Student: The target is an HTH cro/C1-type domain-containing protein from Flavobacteriales.

Target sequence: MFTQEEIKGFKDELPLKGIQMIKSRTGISRPTIYKFLEGEEIRLHLAEKIWKEGWLIIQEMKEKRAELKRHAEEVLNKEY

Starting antibody Fv: VH: QVQLQHSGGGLEQPGGSLRISCAASGFIFLEYLMSWVRQAPGKGLQWVSTINIRVGDTHYADSVRGRFTVSRDTSKNMVYLQMNSLRVEDTALYYCVKGNEGLEFWGQGTLVTVSS VL: DIQMTQSPATLSVSPGETVTLSCRASQSIYNELAWYRHKAGQAPMILVSGASTRQSGAPARFSGSGYGTEFTLTITSLQSEDFAVYYCLQGFYDVYTFGQGTKVEVK

This is the structural model for those sequences.
Amino acid sequence: MFTQEEIKGFKDELPLKGIQMIKSRTGISRPTIYKFLEGEEIRLHLAEKIWKEGWLIIQEMKEKRAELKRHAEEVLNKEY
Amino acid sequence: QVQLQHSGGGLEQPGGSLRISCAASGFIFLEYLMSWVRQAPGKGLQWVSTINIRVGDTHYADSVRGRFTVSRDTSKNMVYLQMNSLRVEDTALYYCVKGNEGLEFWGQGTLVTVSS
Amino acid sequence: DIQMTQSPATLSVSPGETVTLSCRASQSIYNELAWYRHKAGQAPMILVSGASTRQSGAPARFSGSGYGTEFTLTITSLQSEDFAVYYCLQGFYDVYTFGQGTKVEVK
Repeated sequence: MFTQEEIKGFKDELPLKGIQMIKSRTGISRPTIYKFLEGEEIRLHLAEKIWKEGWLIIQEMKEKRAELKRHAEEVLNKEY
Repeated sequence: QVQLQHSGGGLEQPGGSLRISCAASGFIFLEYLMSWVRQAPGKGLQWVSTINIRVGDTHYADSVRGRFTVSRDTSKNMVYLQMNSLRVEDTALYYCVKGNEGLEFWGQGTLVTVSS
Repeated sequence: DIQMTQSPATLSVSPGETVTLSCRASQSIYNELAWYRHKAGQAPMILVSGASTRQSGAPARFSGSGYGTEFTLTITSLQSEDFAVYYCLQGFYDVYTFGQGTKVEVK
């Protein structure tokens, strides 16, 4: 379903605690999440849930980081 | 700051029932698993049950499955442990615990005593 | 069911010494292992999660390592508050399991 390269990219993008966040949001067991991350075959709808939720987490963290950087830039630009 | 405030507890007879509660604050309740851990006098730590707050799924130690029920109220940030068919060996200090990476934050516990 | 075995059962040491505690899982739990210090009369305190990640509030003298089935907690320069019982916990499966504990006591 997903290639090893796609899964590696997903793993590399997950934040610290990403696995725990997927568990808490989906209820999917840690063993199943680890199987997915290792490229082992799991039920398709579980693989899709892990993938979808993981990318939502990644997107939320990137948006939060971007917002914090914009705020810092606003503060710095006001101090000429 | 994380706070876990216990309520309930006390003395009950074998075969009786008791509900203990944990009020949670200082974190986003829906993001966490909440657990009950107990320690009987002179014994080590024993995990009792866990509930996923968002999903609502539950897990139990074999020694309590079928007798204890963990539940939550997300509108009140409460976790409950309903203990039925109590046995003397259920006598312990019961901790409410927050954590996803392990059992990260512990309440101070509430004592449950089961004796005739 | 997964078994968690701690060794030694009891360790007698002097303040200021460096000690290493061991925890063995009966099957792989990856790095999903936590360590706790439990002083009498207090709630347990998490020291390490994820086998090696020191938790907020845990003193820097605590360090964990391991992966799979073999895990260690190292305490450098033991302080008076470190004479306590230590537990490892597996959280990889939906059924959590504590080790039986290691008591660290003053020599």

Tutor: Every structure here is computed, and every statement about binding rests on prediction rather than measurement.

Student: Numbering each chain sequentially, the first round changes VH glutamate 101 to aspartate. Glu101 rests against target Lys17 and Gln20. What happens?

Tutor: Computed binding goes up, making this the incumbent. Asp101 keeps both contacts and adds a salt bridge to Lys17, while VL Glu32 gains a hydrogen bond to target Gln20. The shorter side chain probably places its charge better.

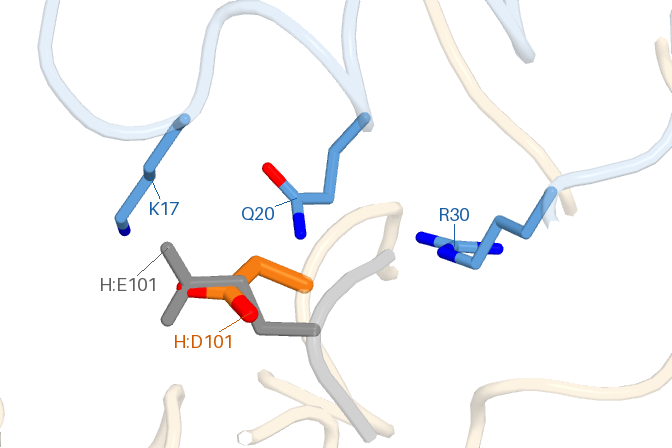
VH glutamate 101 to aspartate near target Lys17, Gln20 and Arg30, with the old side chain gray, the new one orange and target residues blue. Dashes in these pictures mark polar contacts in a single prediction; a bond that most other predictions lack is treated as absent in the text.

Student: Next come VL tyrosine 30 to phenylalanine and VL serine 49 to glycine. Tyr30 lies against target Tyr34 and Glu38, hydrogen bonding to the latter; framework Ser49 grazes target Lys17.

Tutor: Predicted affinity falls sharply, and no reliable complex emerges. Losing the tyrosine hydroxyl or loosening the framework could each be responsible.

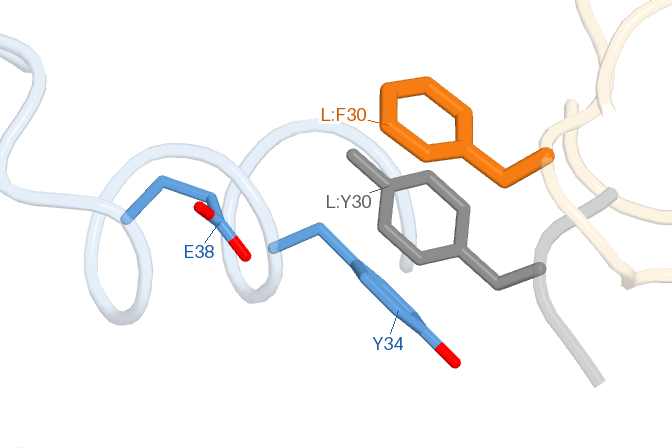
VL tyrosine 30 to phenylalanine, with target Tyr34 and Glu38.

Student: What about VH arginine 54 to aspartate with VL tyrosine 96 to glutamate? Arg54 leans on target Arg25, and Tyr96 brushes target Arg30.

Tutor: The pair is predicted to be strongly deleterious, leaving the binding mode uncertain. Acids near arginines sound attractive, but the larger side chains may supply shape that charge cannot replace.

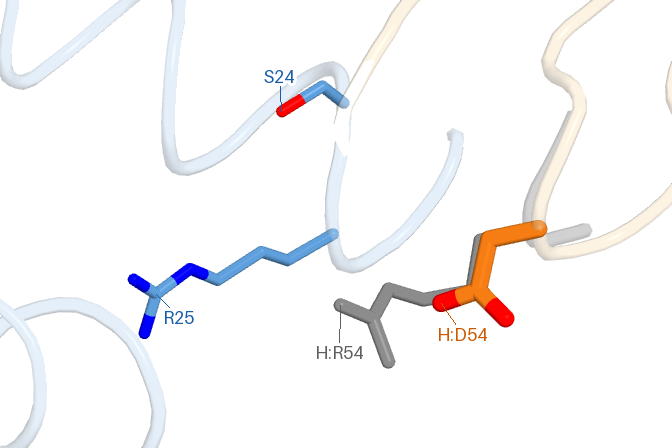
VH arginine 54 to aspartate, overlaid on the earlier pose, with target Ser24 and Arg25.

Student: And VL glutamine 55 to glutamate? Gln55 only just reaches target Lys17.

Tutor: Computed binding goes down. Glu55 forms a salt bridge with Lys17, but VH Asn52 loses its hydrogen bond to the target Lys23 backbone, and VH Val55 leaves target Thr26. The new attraction may pull the antibody away from better contacts.

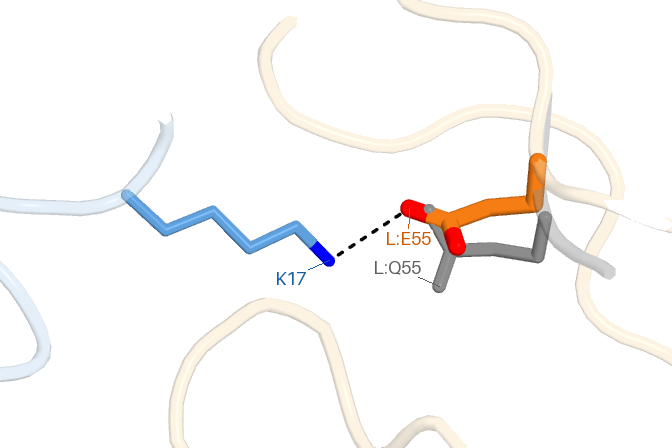
VL glutamine 55 to glutamate, with target Lys17.

Student: Now VL glutamate 32 to aspartate. Glu32 hydrogen bonds to target Gln20 and Tyr34, lies against Tyr34 and Arg30, and forms a salt bridge with Arg30.

Tutor: This is expected to reduce affinity greatly, and the model finds no dependable placement. The charge is unchanged, so aspartate is probably too short for those partners.

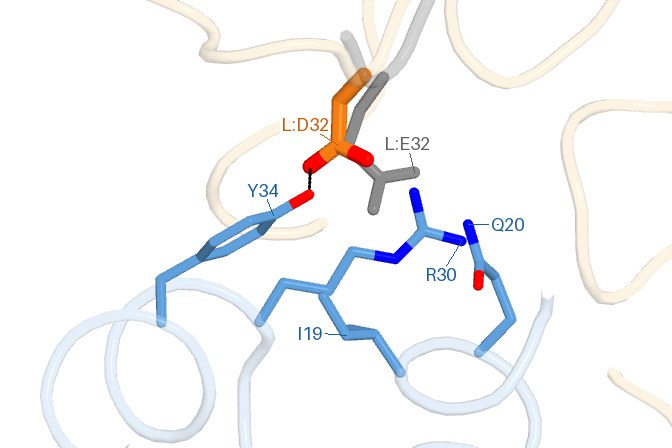
VL glutamate 32 to aspartate, with target Ile19, Gln20, Arg30 and Tyr34.

Student: Suppose we change that same VL glutamate 32 to glutamine, plus VL tyrosine 93 to aspartate? Tyr93 rests on target Pro31.

Tutor: The combination is predicted to be neutral, so the incumbent stays. Gln32 loses Arg30 but keeps both hydrogen bonds, and Asp93 only skims Pro31. VL Asp94 gains contact with target Ser29, while VL Tyr30 loses its hydrogen bond to target Glu38. Reach seems to matter more than charge at VL 32, though the second mutation clouds the comparison.

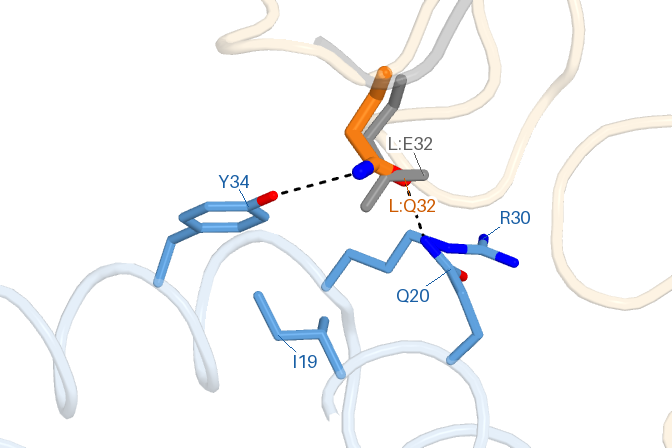
VL glutamate 32 to glutamine, with target Ile19, Gln20, Arg30 and Tyr34.

Student: How about VH valine 55 to threonine? Val55 sits against target Thr26.

Tutor: Predicted affinity falls steeply, with no trustworthy arrangement of the complex. Threonine is similar in shape but trades a methyl for a hydroxyl, so this spot probably prefers a nonpolar surface.

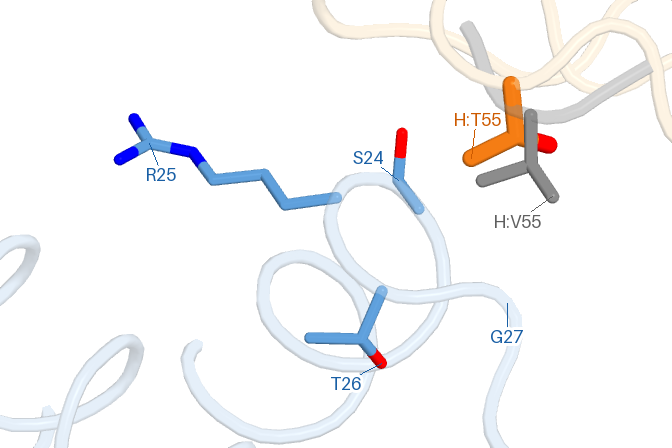
VH valine 55 to threonine, with target Ser24, Arg25, Thr26 and Gly27.

Student: Then VH asparagine 52 to tyrosine and VL asparagine 31 to glutamine. Asn52 hydrogen bonds to the backbone of target Lys23 and Ser24; Asn31 lightly touches target Tyr34.

Tutor: Together they are predicted to weaken binding greatly. Tyr52 presses against Lys23 and Ser24 without the backbone bonds, and VH Asp101 loses its salt bridge. New hydrogen bonds from Gln31 to Tyr34 and from VH Asn100 to Ser24 do not compensate. The small amide at VH 52 probably suits exposed backbone better, though neither mutation is isolated.

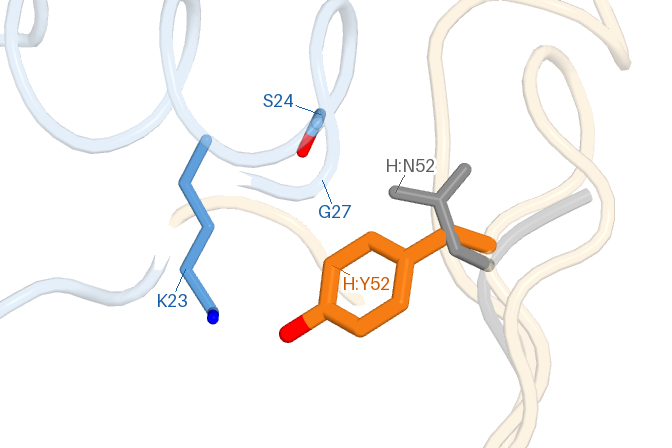
VH asparagine 52 to tyrosine, with target Lys23, Ser24 and Gly27.

Student: What does VH aspartate 57 to lysine do? Asp57 makes marginal contact with target Gly27.

Tutor: It is predicted to be deleterious. Lys57 hydrogen bonds to the Gly27 backbone, but VH Val55 loses target Thr26, and VL Gly91 loses its backbone hydrogen bond to target Arg30. Again, a peripheral gain seems to disturb established contacts.

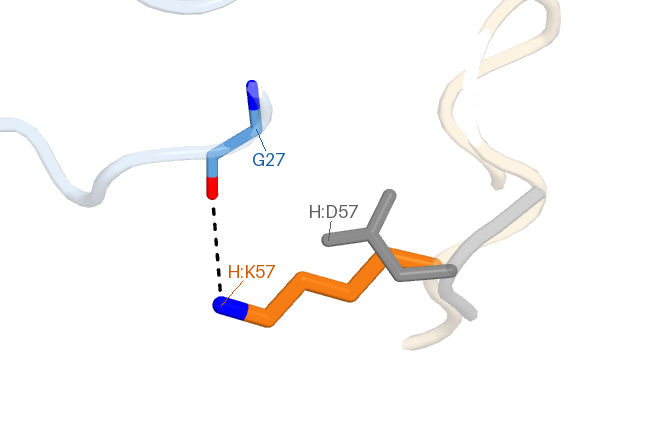
VH aspartate 57 to lysine, with target Gly27.

Student: Take VH arginine 54 to methionine with VL phenylalanine 92 to valine. Arg54 meets target Arg25, while Phe92 nestles against target Arg30, Pro31 and Tyr34.

Tutor: Computed binding goes down a long way, and the docking becomes unreliable. Valine probably cannot cover the patch the ring does, but losing Arg54 may contribute too.

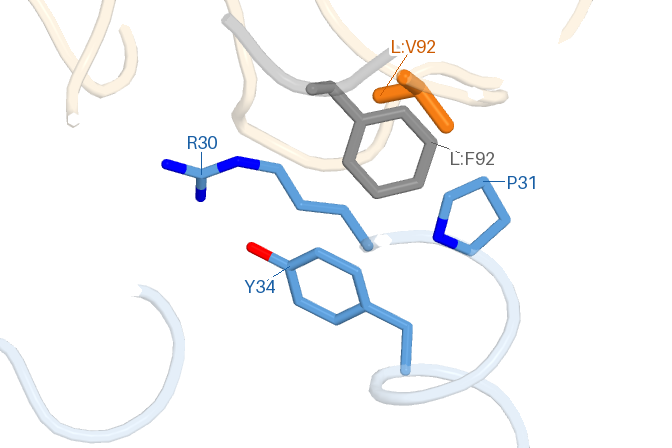
VL phenylalanine 92 to valine, with target Arg30, Pro31 and Tyr34.

Student: And VL tyrosine 30 to aspartate, at the contact with target Tyr34 and Glu38?

Tutor: It is expected to reduce affinity severely, with no convincing complex. Aspartate removes the ring and would put negative charge near Glu38, both plausible penalties.

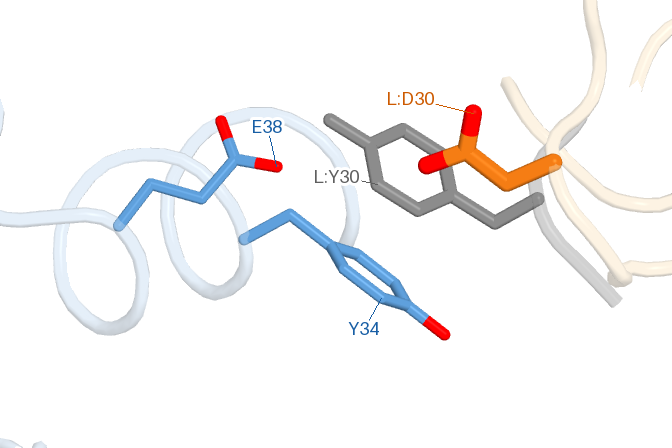
VL tyrosine 30 to aspartate, overlaid on the earlier pose, with target Tyr34 and Glu38.

Student: Next are VH glutamate 104 to aspartate and VL glycine 91 to tyrosine. Glu104 grazes target Lys17, and the Gly91 backbone hydrogen bonds to target Arg30.

Tutor: Predicted affinity rises, and both mutations join Asp101 in the new incumbent. Tyr91 keeps the backbone bond and adds packing against Arg30. Asp104 has no lasting target contact, and VH Asp101 lets go of Lys17. An aromatic ring beside arginine is a plausible source of the gain, but the two mutations cannot be separated.

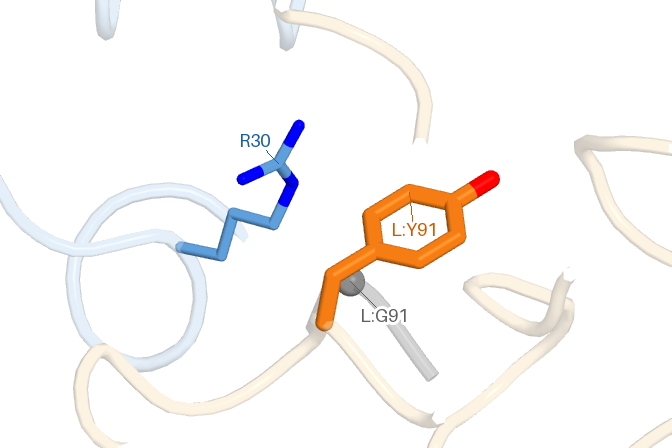
VL glycine 91 to tyrosine, with target Arg30.

Student: What of VH asparagine 100 to histidine with VH aspartate 101 to tyrosine? The Asn100 backbone hydrogen bonds to target Arg30, and Asp101 now rests on target Gln20.

Tutor: They are predicted to weaken binding. Tyr101 contacts Gln20 and hydrogen bonds to target Lys17, but His100 only brushes target Gln20, Met21, Ser24 and Arg30. The bulkier pair may shift the loop, sacrificing its backbone bond to Arg30.

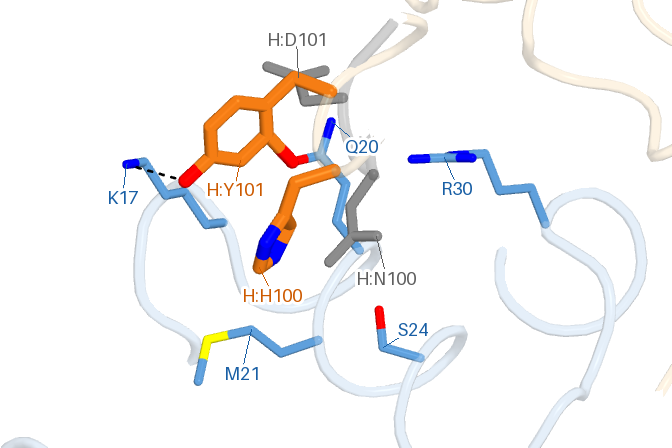
VH asparagine 100 to histidine and aspartate 101 to tyrosine, with target Lys17, Gln20, Met21, Ser24 and Arg30.

Student: Consider VL phenylalanine 92 to glutamine and VL tyrosine 96 to isoleucine. Phe92 covers target Arg30, Pro31 and Tyr34, while Tyr96 skims Arg30.

Tutor: Computed binding goes down substantially. Gln92 retains only Tyr34 and Ile96 has no persistent contact, although VH Asn100 picks up target Gln20. Stripping aromatic surface from around Arg30 is the likely cost.

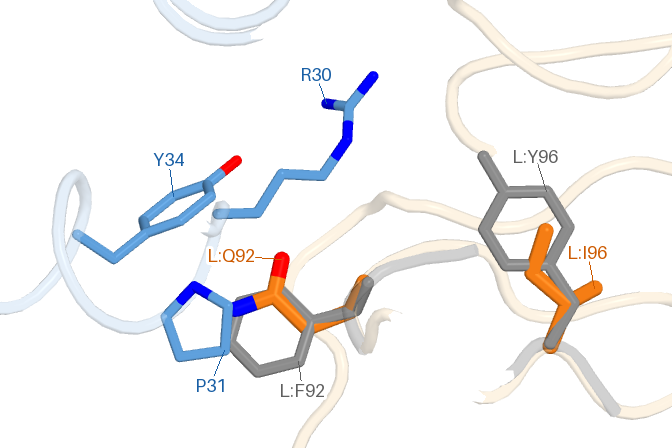
VL phenylalanine 92 to glutamine and tyrosine 96 to isoleucine, with target Arg30, Pro31 and Tyr34.

Student: How about VH leucine 33 to glutamate with VL valine 95 to glutamate? Leu33 lies along target Lys23; Val95 makes no regular target contact.

Tutor: Predicted affinity is about unchanged, and the incumbent remains. Glu33 forms a salt bridge with Lys23, while Glu95 stays uninvolved. The charge pair may merely repay the lost hydrophobic contact.

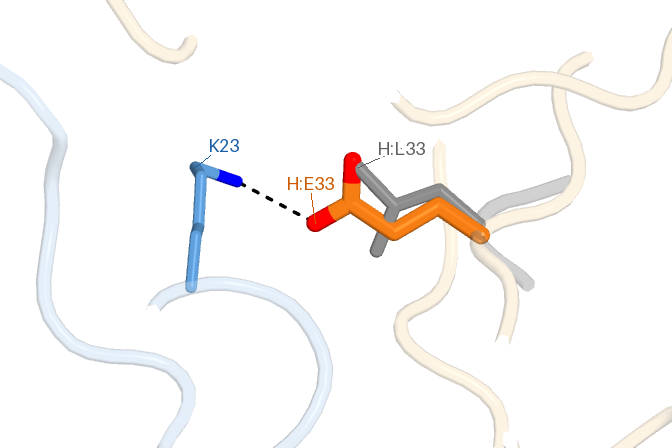
VH leucine 33 to glutamate, with target Lys23.

Student: And VH leucine 33 to tryptophan with VH aspartate 101 to threonine, at the contacts with target Lys23 and Gln20, respectively?

Tutor: These are predicted to be highly deleterious, and no clear bound structure results. Tryptophan may crowd Lys23, or the loop may need its acid; contacts cannot settle which.

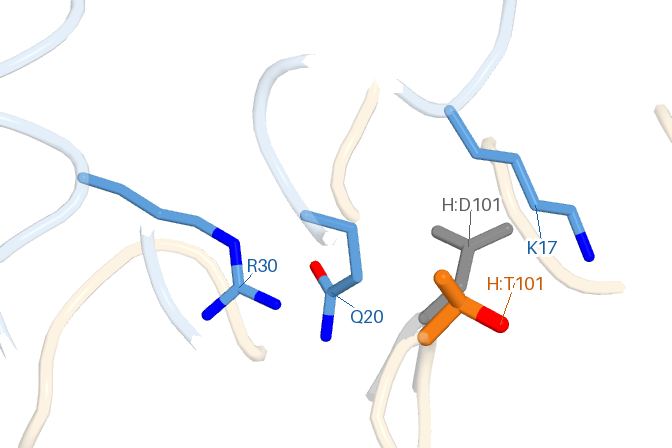
VH aspartate 101 to threonine, with target Lys17, Gln20 and Arg30.

Student: Which design comes out best overall?

Tutor: The one carrying VH Asp101, VH Asp104 and VL Tyr91. Its interface is confidently modelled, and its predicted affinity is far above the start's.

Final sequence: VH: QVQLQHSGGGLEQPGGSLRISCAASGFIFLEYLMSWVRQAPGKGLQWVSTINIRVGDTHYADSVRGRFTVSRDTSKNMVYLQMNSLRVEDTALYYCVKGNDGLDFWGQGTLVTVSS VL: DIQMTQSPATLSVSPGETVTLSCRASQSIYNELAWYRHKAGQAPMILVSGASTRQSGAPARFSGSGYGTEFTLTITSLQSEDFAVYYCLQYFYDVYTFGQGTKVEVK

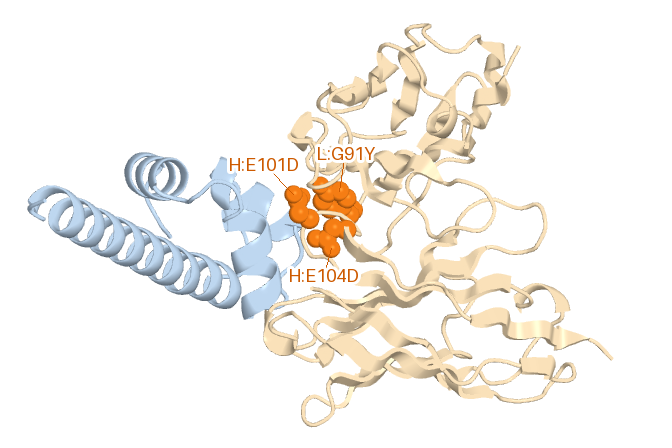
The whole final complex, with the target pale blue, the binder pale orange and the side chains that differ from the start as orange spheres.

Student: So what does this target want from a binder?

Tutor: The predictions favor aromatic side chains around target Arg30, Pro31, Tyr34 and Glu38: Tyr30, Tyr91 and Phe92 in VL. They also favor a long polar residue at VL 32, glutamate or perhaps glutamine, reaching target Gln20 and Tyr34.

Along target Lys23 to Thr26, they favor VH Asn52 for backbone hydrogen bonds and nonpolar VH Val55, probably with VH Arg54 retained. Target Lys23 pairs with VL Asp94 and appears to accept leucine or glutamate at VH 33. In the third VH loop, they favor Asp101 beside target Gln20 and an intact backbone bond from Asn100 to target Arg30.

They argue against shortening VL 32, making VH 55 polar, removing the rings at VL 30 and 92, or adding peripheral salt bridges and hydrogen bonds that cost existing contacts.